The target is a bacterial hydrogenase maturation protease: MAGILREPTCLVGVGHILRRDDGFGPWIAGAVRPGLSGTKVRVIDAEDVPENFVPVIARADCRNVVFVDAVTAEGPPGSVVFGPLADFGEVESSSTHHLALSLSGKFLEAAGKRVFLLGVVPADLGFGSGLTAAVARTATALRDLILRSAAPPSD

The starting design is a 66-residue minibinder: MLTKEERRERDKKDLIKHYDKFTEKYKSGKLAKGLKKQGFSDEEVENFAKKMYKIFDEVKDELWNN

Predicted complex (target, then binder):
Amino acid sequence: MAGILREPTCLVGVGHILRRDDGFGPWIAGAVRPGLSGTKVRVIDAEDVPENFVPVIARADCRNVVFVDAVTAEGPPGSVVFGPLADFGEVESSSTHHLALSLSGKFLEAAGKRVFLLGVVPADLGFGSGLTAAVARTATALRDLILRSAAPPSD
Amino acid sequence: MLTKEERRERDKKDLIKHYDKFTEKYKSGKLAKGLKKQGFSDEEVENFAKKMYKIFDEVKDELWNN
Repeated sequence: MAGILREPTCLVGVGHILRRDDGFGPWIAGAVRPGLSGTKVRVIDAEDVPENFVPVIARADCRNVVFVDAVTAEGPPGSVVFGPLADFGEVESSSTHHLALSLSGKFLEAAGKRVFLLGVVPADLGFGSGLTAAVARTATALRDLILRSAAPPSD
Repeated sequence: MLTKEERRERDKKDLIKHYDKFTEKYKSGKLAKGLKKQGFSDEEVENFAKKMYKIFDEVKDELWNN
């Protein structure tokens, strides 16, 4: 992940802030955007409609696209997965936006982008605002990691 | 946790929903209006729509024929 964020990258937060941990992607996007000004990383909050941003992402001067989303995966709530989006067909969230990511990913790959998923295992996807404690701890750690990884190396 | 077949049936329903919503935006001109505000030309909007319909067809074939 660190090497990807030193290259021109679109970091795309996906999810719905009123569905508890489904707000993970938008939370990350909002939390990192101020610290990524002037880096090679462009932050997009796509909410639960990433397909509406696909043409903009495809036109952007970025080789990498990282979708940030809550996903159904093995492990306790707050567990993290990362890798090429195409590898996550069985791991994607059962929520309303997993197919949107698949459609978006196919388009972006056909446009020459390298597409990745940074996912968290949710504890709660019910109606409500705010992340659960387990997901919030992961989100805070990932925010700090993203900010460090996107910064130019200091030798 | 959904079974593999339950996930497949959910995906079929979701594909129809996304297809219908995309088509409504396309035929109503809302897609073009939104993209032109972002600097896209008429030709670029049409090319985007064509590529999306190709992808819809590919995913449909995967879900119904596999």

The site is largely helical. One stretch of the target presents E51, N52, V54, P55, V56 and R59, another presents H98, L99, A100, L103, K106 and F107, and loops contribute V49, E92 and S94. The binder meets it with three helices and the loop between the second and third. All structures and outcomes here are computed, so even a believable effect on binding remains an unmeasured prediction.

The first variant combines L35→M in the binder's second helix with F48→M in its third. Both original residues touch target P55, and F48 also meets target F107. The pair is predicted to be neutral, so the starting design stays. The methionines keep the same partners, suggesting that a flexible nonpolar chain can serve at either position.

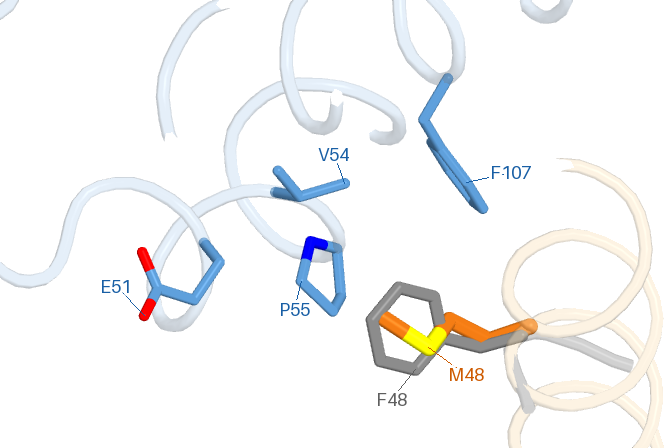
F48→M near target E51, V54, P55 and F107, with the old side chain gray, the new one orange and target residues blue. These views use one predicted model apiece and draw its polar contacts as dashes; a bond that most other predictions lack is treated as absent in the text.

Next come R10→T, in the first helix where arginine grazes target S94 and H98, and F48→W, over target P55 and F107. The modelled interface deteriorates, and neither change is kept. T10 makes no lasting contact. W48 adds target A58 to its partners, but binder K25 loses its hydrogen bond to target N52. The larger ring may disturb the fit, though losing the arginine could also matter.

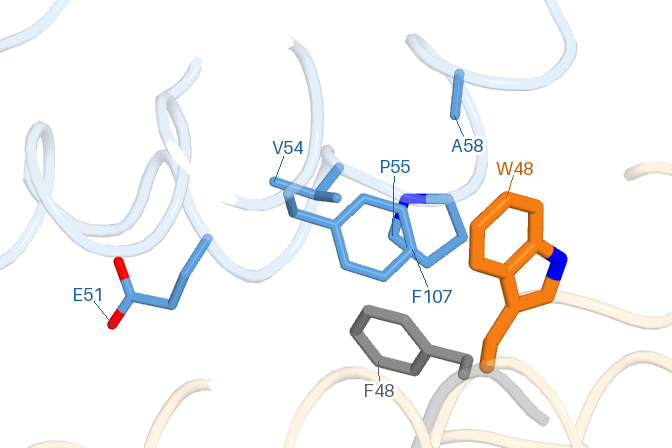
F48→W beside target V54, P55, A58 and F107.

F40→Q replaces the loop residue covering target P55, V56 and R59, while K51→F replaces a third-helix lysine lying against target F107. This variant is predicted to be damaging and is set aside. It has no reliable placement on the target. Putting a polar amide over the nonpolar P55 and V56 is a plausible cause, but the two changes cannot be separated.

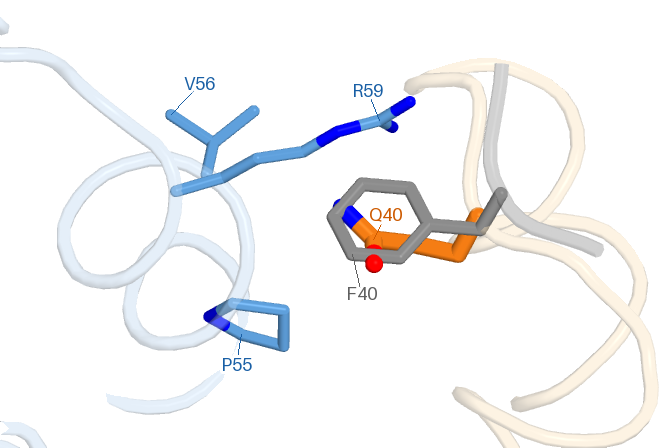
F40→Q with target P55, V56 and R59.

In the third helix, E44→V removes a salt bridge to target R59, and F48→Y adds a hydroxyl to the ring on target P55 and F107. Together they are predicted to be tolerated, without displacing the starting design. V44 has no steady partner, while Y48 also reaches target V54 and hydrogen-bonds to the backbone of target E51. Binder K25 gains a salt bridge to E51, and binder Q38 a backbone hydrogen bond with R59. These gains may offset the lost bridge.

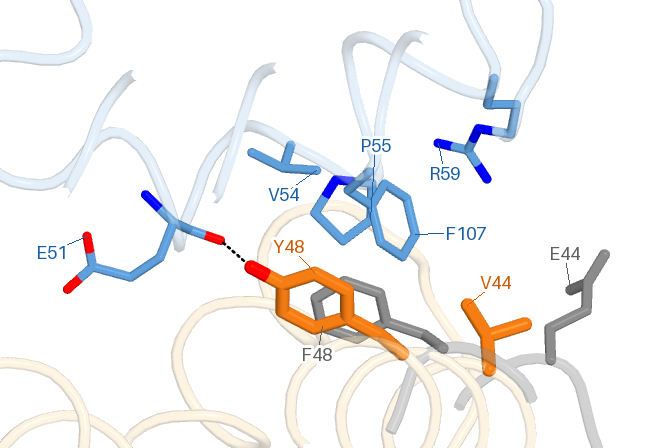
F48→Y and E44→V among target E51, V54, P55, R59 and F107.

F48→Y, at the same contact with target P55 and F107, is now paired with Q38→D in the second helix, where glutamine only brushes target V56 and R59. The modelled interface improves, making this the best design so far. D38 settles against V56, and Y48 keeps the phenylalanine's partners. A negative charge near R59 may help, although no salt bridge from D38 appears.

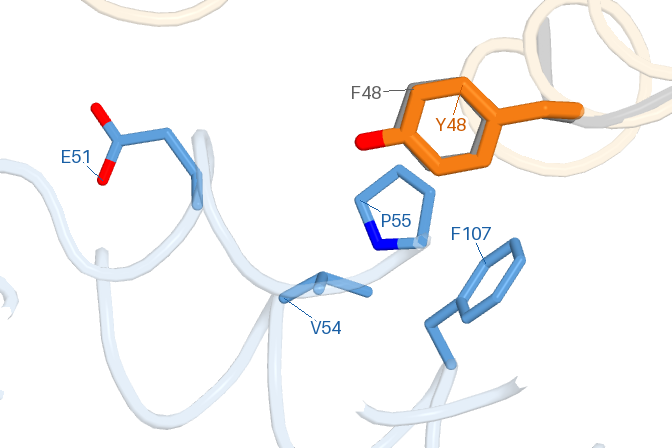
F48→Y alongside target E51, V54, P55 and F107.

From that design, D11→G removes a first-helix side chain skimming target H98 and L99, and Y48→E swaps the ring on target P55 and F107 for an acid. The result is predicted to be strongly deleterious and is discarded. No dependable binding arrangement emerges. Glutamate probably suits this nonpolar patch poorly, and glycine may loosen the helix.

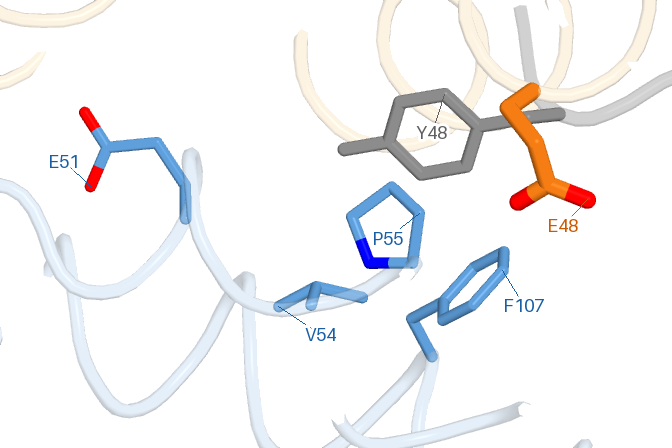
Y48→E near target E51, V54, P55 and F107.

F56→A and E58→S both lie in the binder's third helix, where F56 rests on target L103 and E58 has no regular partner. The pair is predicted to be advantageous, and both changes carry forward. A56 still reaches L103, and S58 stays free. Binder H18 now touches target E51, K25 forms a salt bridge with it, and Y48 reaches target V54. Meanwhile binder L15 leaves L103 and binder E62 loses its bridge to target K106. Removing a rigid ring may let the helices settle differently.

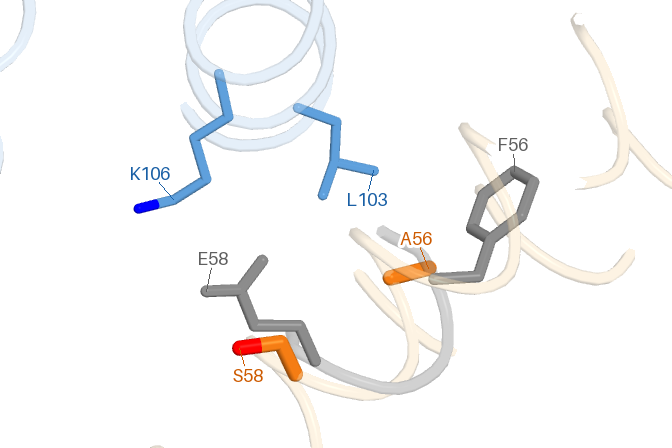
F56→A and E58→S with target L103 and K106.

R7→D and E44→R each reverse a charge. In the best design so far, R7 of the first helix forms a salt bridge with target E92, and E44 forms one with target R59. The modelled interface deteriorates sharply, so the changes are dropped. The binder's position becomes uncertain, probably because both attractions turn into repulsions.

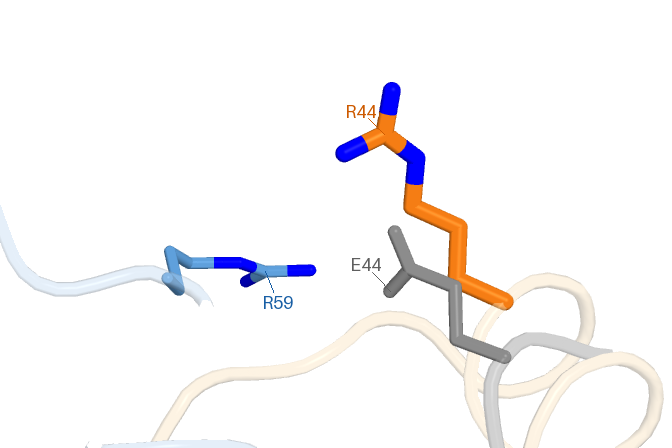
E44→R beside target R59, with the variant laid onto the earlier design's pose.

In the second helix, L31→Y enlarges a residue that just reaches target N52, and D38→P replaces the aspartate against target V56. The prediction is severely damaging, and neither is retained. The model cannot place this variant with confidence. Proline may distort the helix, and tyrosine may be too bulky at 31.

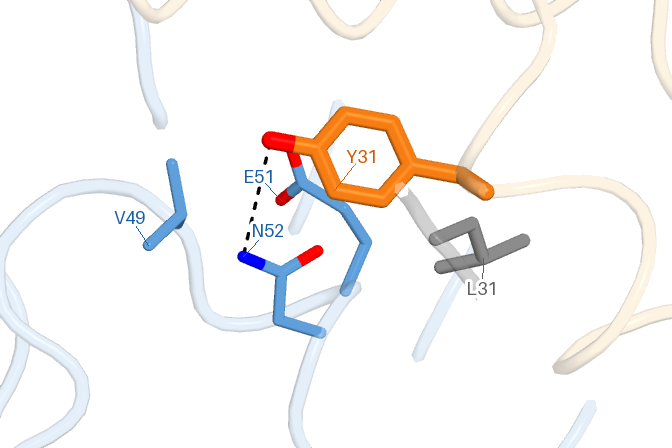
L31→Y near target V49, E51 and N52.

D14→Y, in the first helix, and D38→M exchange aspartates touching target L99 and V56, respectively, for larger uncharged residues. This too is predicted to be highly deleterious, leaving the best design so far unchanged. No trustworthy complex forms in the model. Although both partners are nonpolar, the added bulk may not fit, or the negative charges may be useful.

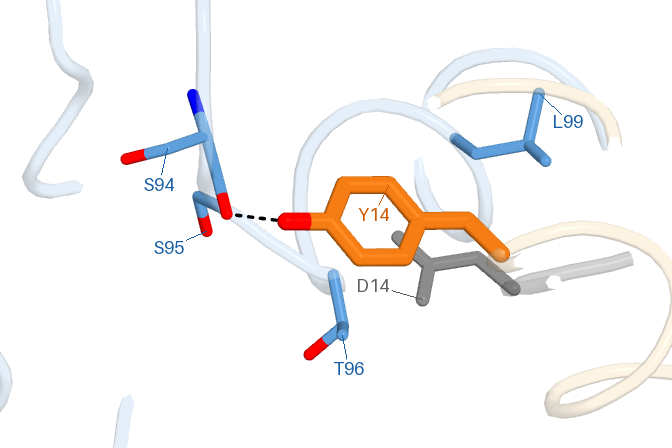
D14→Y with target S94, S95, T96 and L99.

K25→Q neutralizes the first-helix lysine bonded to target E51 and N52, while I55→T puts a smaller, polar residue where the third helix meets target L103, K106 and F107. The modelled interface deteriorates greatly, and the variant is rejected. Q25 keeps the hydrogen bond to N52 but lacks the salt bridge, and T55 hardly reaches its partners. Binder K21 gains a bridge to target D48, but binder R7, H18 and V59 lose contact with target E92, A100 and K106, respectively. Lost charge pairing and looser packing probably both contribute.

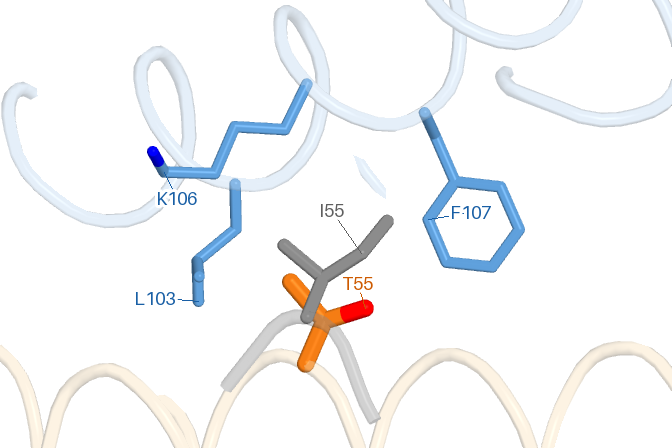
I55→T against target L103, K106 and F107.

D11→N alters the slight contact with target H98 and L99, and F40→L trims the residue spanning target P55, V56 and R59. A strongly damaging effect is predicted, so neither stays. The binder shifts: N11 hydrogen-bonds to the target backbone at E90, V91 and S93, and binder R10 to that of S94. However, L40 misses V56 and binder R7 loses its bridge to target E92. The new hydrogen bonds apparently cannot compensate for the altered fit.

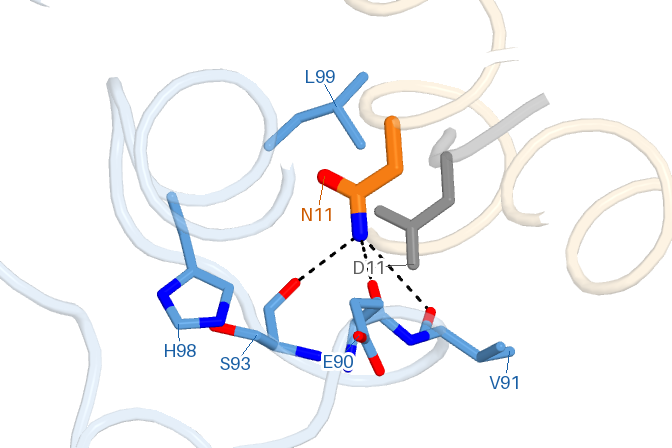
D11→N among target E90, V91, S93, H98 and L99.

D38→L replaces the acid on target V56, and Y48→F removes the hydroxyl from a tyrosine that now hydrogen-bonds to the backbone of target E51 while covering V54, P55 and F107. The modelled interface deteriorates markedly, and both changes are abandoned. There is no convincing docked position. Phenylalanine was compatible with the starting interface, which casts suspicion on leucine at 38, though the missing hydrogen bond may add to the cost.

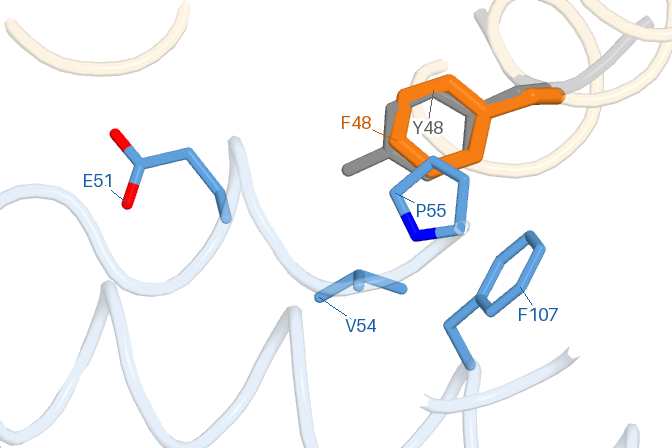
Y48→F beside target E51, V54, P55 and F107.

K13→R changes a first-helix residue with no stable target contact, and A56→M lengthens the side chain on target L103. The combination is predicted to be beneficial and becomes the best design so far. R13 remains without a partner and M56 stays on L103, while binder R7 loses its bridge to target E92. Flexible methionine may fill the space more comfortably than the original ring and more fully than alanine, but the contacts alone do not explain the gain.

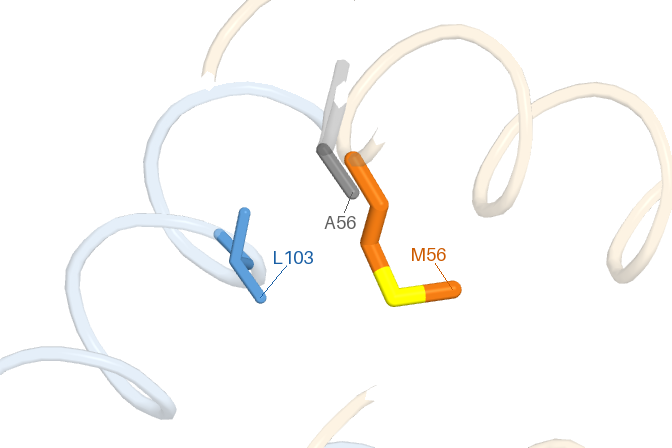
A56→M next to target L103.

D11→N and D14→Y are then combined, replacing aspartates that lightly touch target H98 and L99 and rest on L99, respectively. The variant is predicted to be very deleterious and goes no further. Its placement is unreliable. Both changes have appeared in other unfavorable pairs, suggesting that this face of the first helix prefers its small acids.

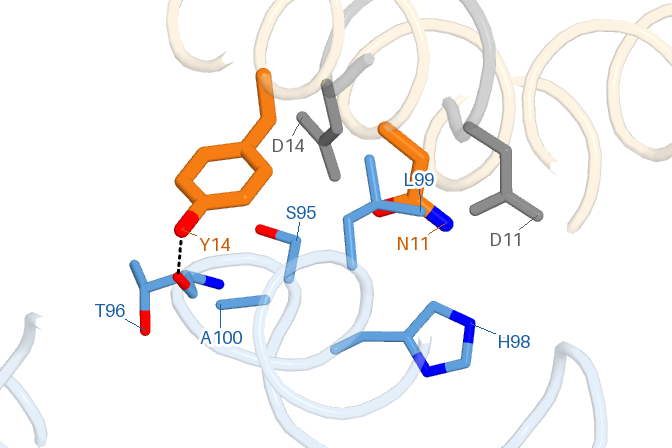
D11→N and D14→Y near target S95, T96, H98, L99 and A100.

F22→Y adds a hydroxyl to a first-helix ring lying on target E51, and L31→I moves the branch point of the residue grazing target N52. The modelled interface deteriorates substantially, and the pair is not adopted. Neither new residue holds a target contact, binder K25 loses its hydrogen bond to N52, and binder M52 leaves target L103. Such spreading losses suggest disturbed packing between the binder's helices.

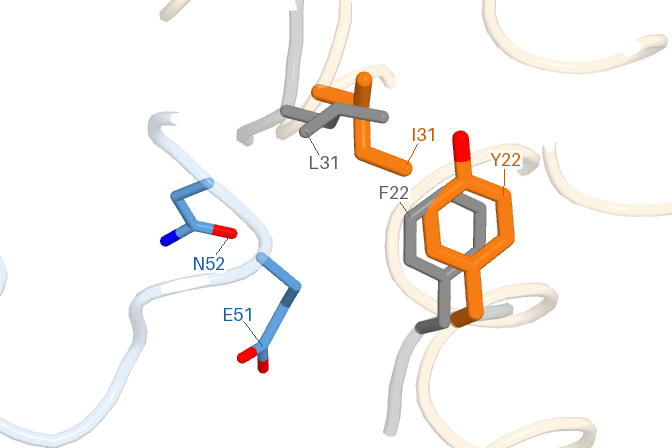
F22→Y and L31→I with target E51 and N52.

The best design overall carries K13→R, Q38→D, F48→Y, F56→M and E58→S, and its confidently modelled interface is greatly improved over the start: MLTKEERRERDKRDLIKHYDKFTEKYKSGKLAKGLKKDGFSDEEVENYAKKMYKIMDSVKDELWNN

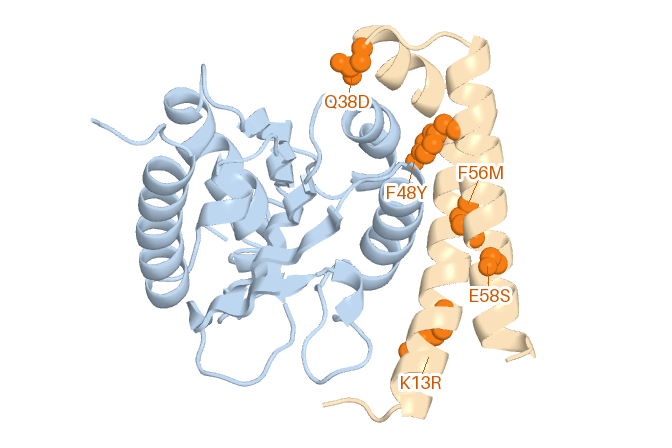
The final complex, with the target pale blue, the binder pale orange and the side chains that differ from the start as orange spheres.

For this target, the predictions favor continuous nonpolar cover of P55, V56, L103 and F107. Binder position 35 takes leucine or methionine, 40 favors phenylalanine, and 48 favors tyrosine, which can also bond to the backbone of target E51. Along the third helix, M52, I55, M56 and V59 cover target L103, with K51, M52 and I55 on target F107. In the first helix, D14, L15 and H18 meet target L99.

Around that core, the predictions favor lysine at binder 25 for target E51 and N52, aspartate at 11, 14 and 38, and keeping F22 and L31. The salt bridges from binder R7, E44 and E62 appear dispensable, but placing like charges opposite target E92 and R59 is disfavored. So are an acid or tryptophan at binder 48, smaller or polar residues at 40 and 55, and proline or larger nonpolar residues at 38. Because every variant holds two changes, each single-position preference remains an inference.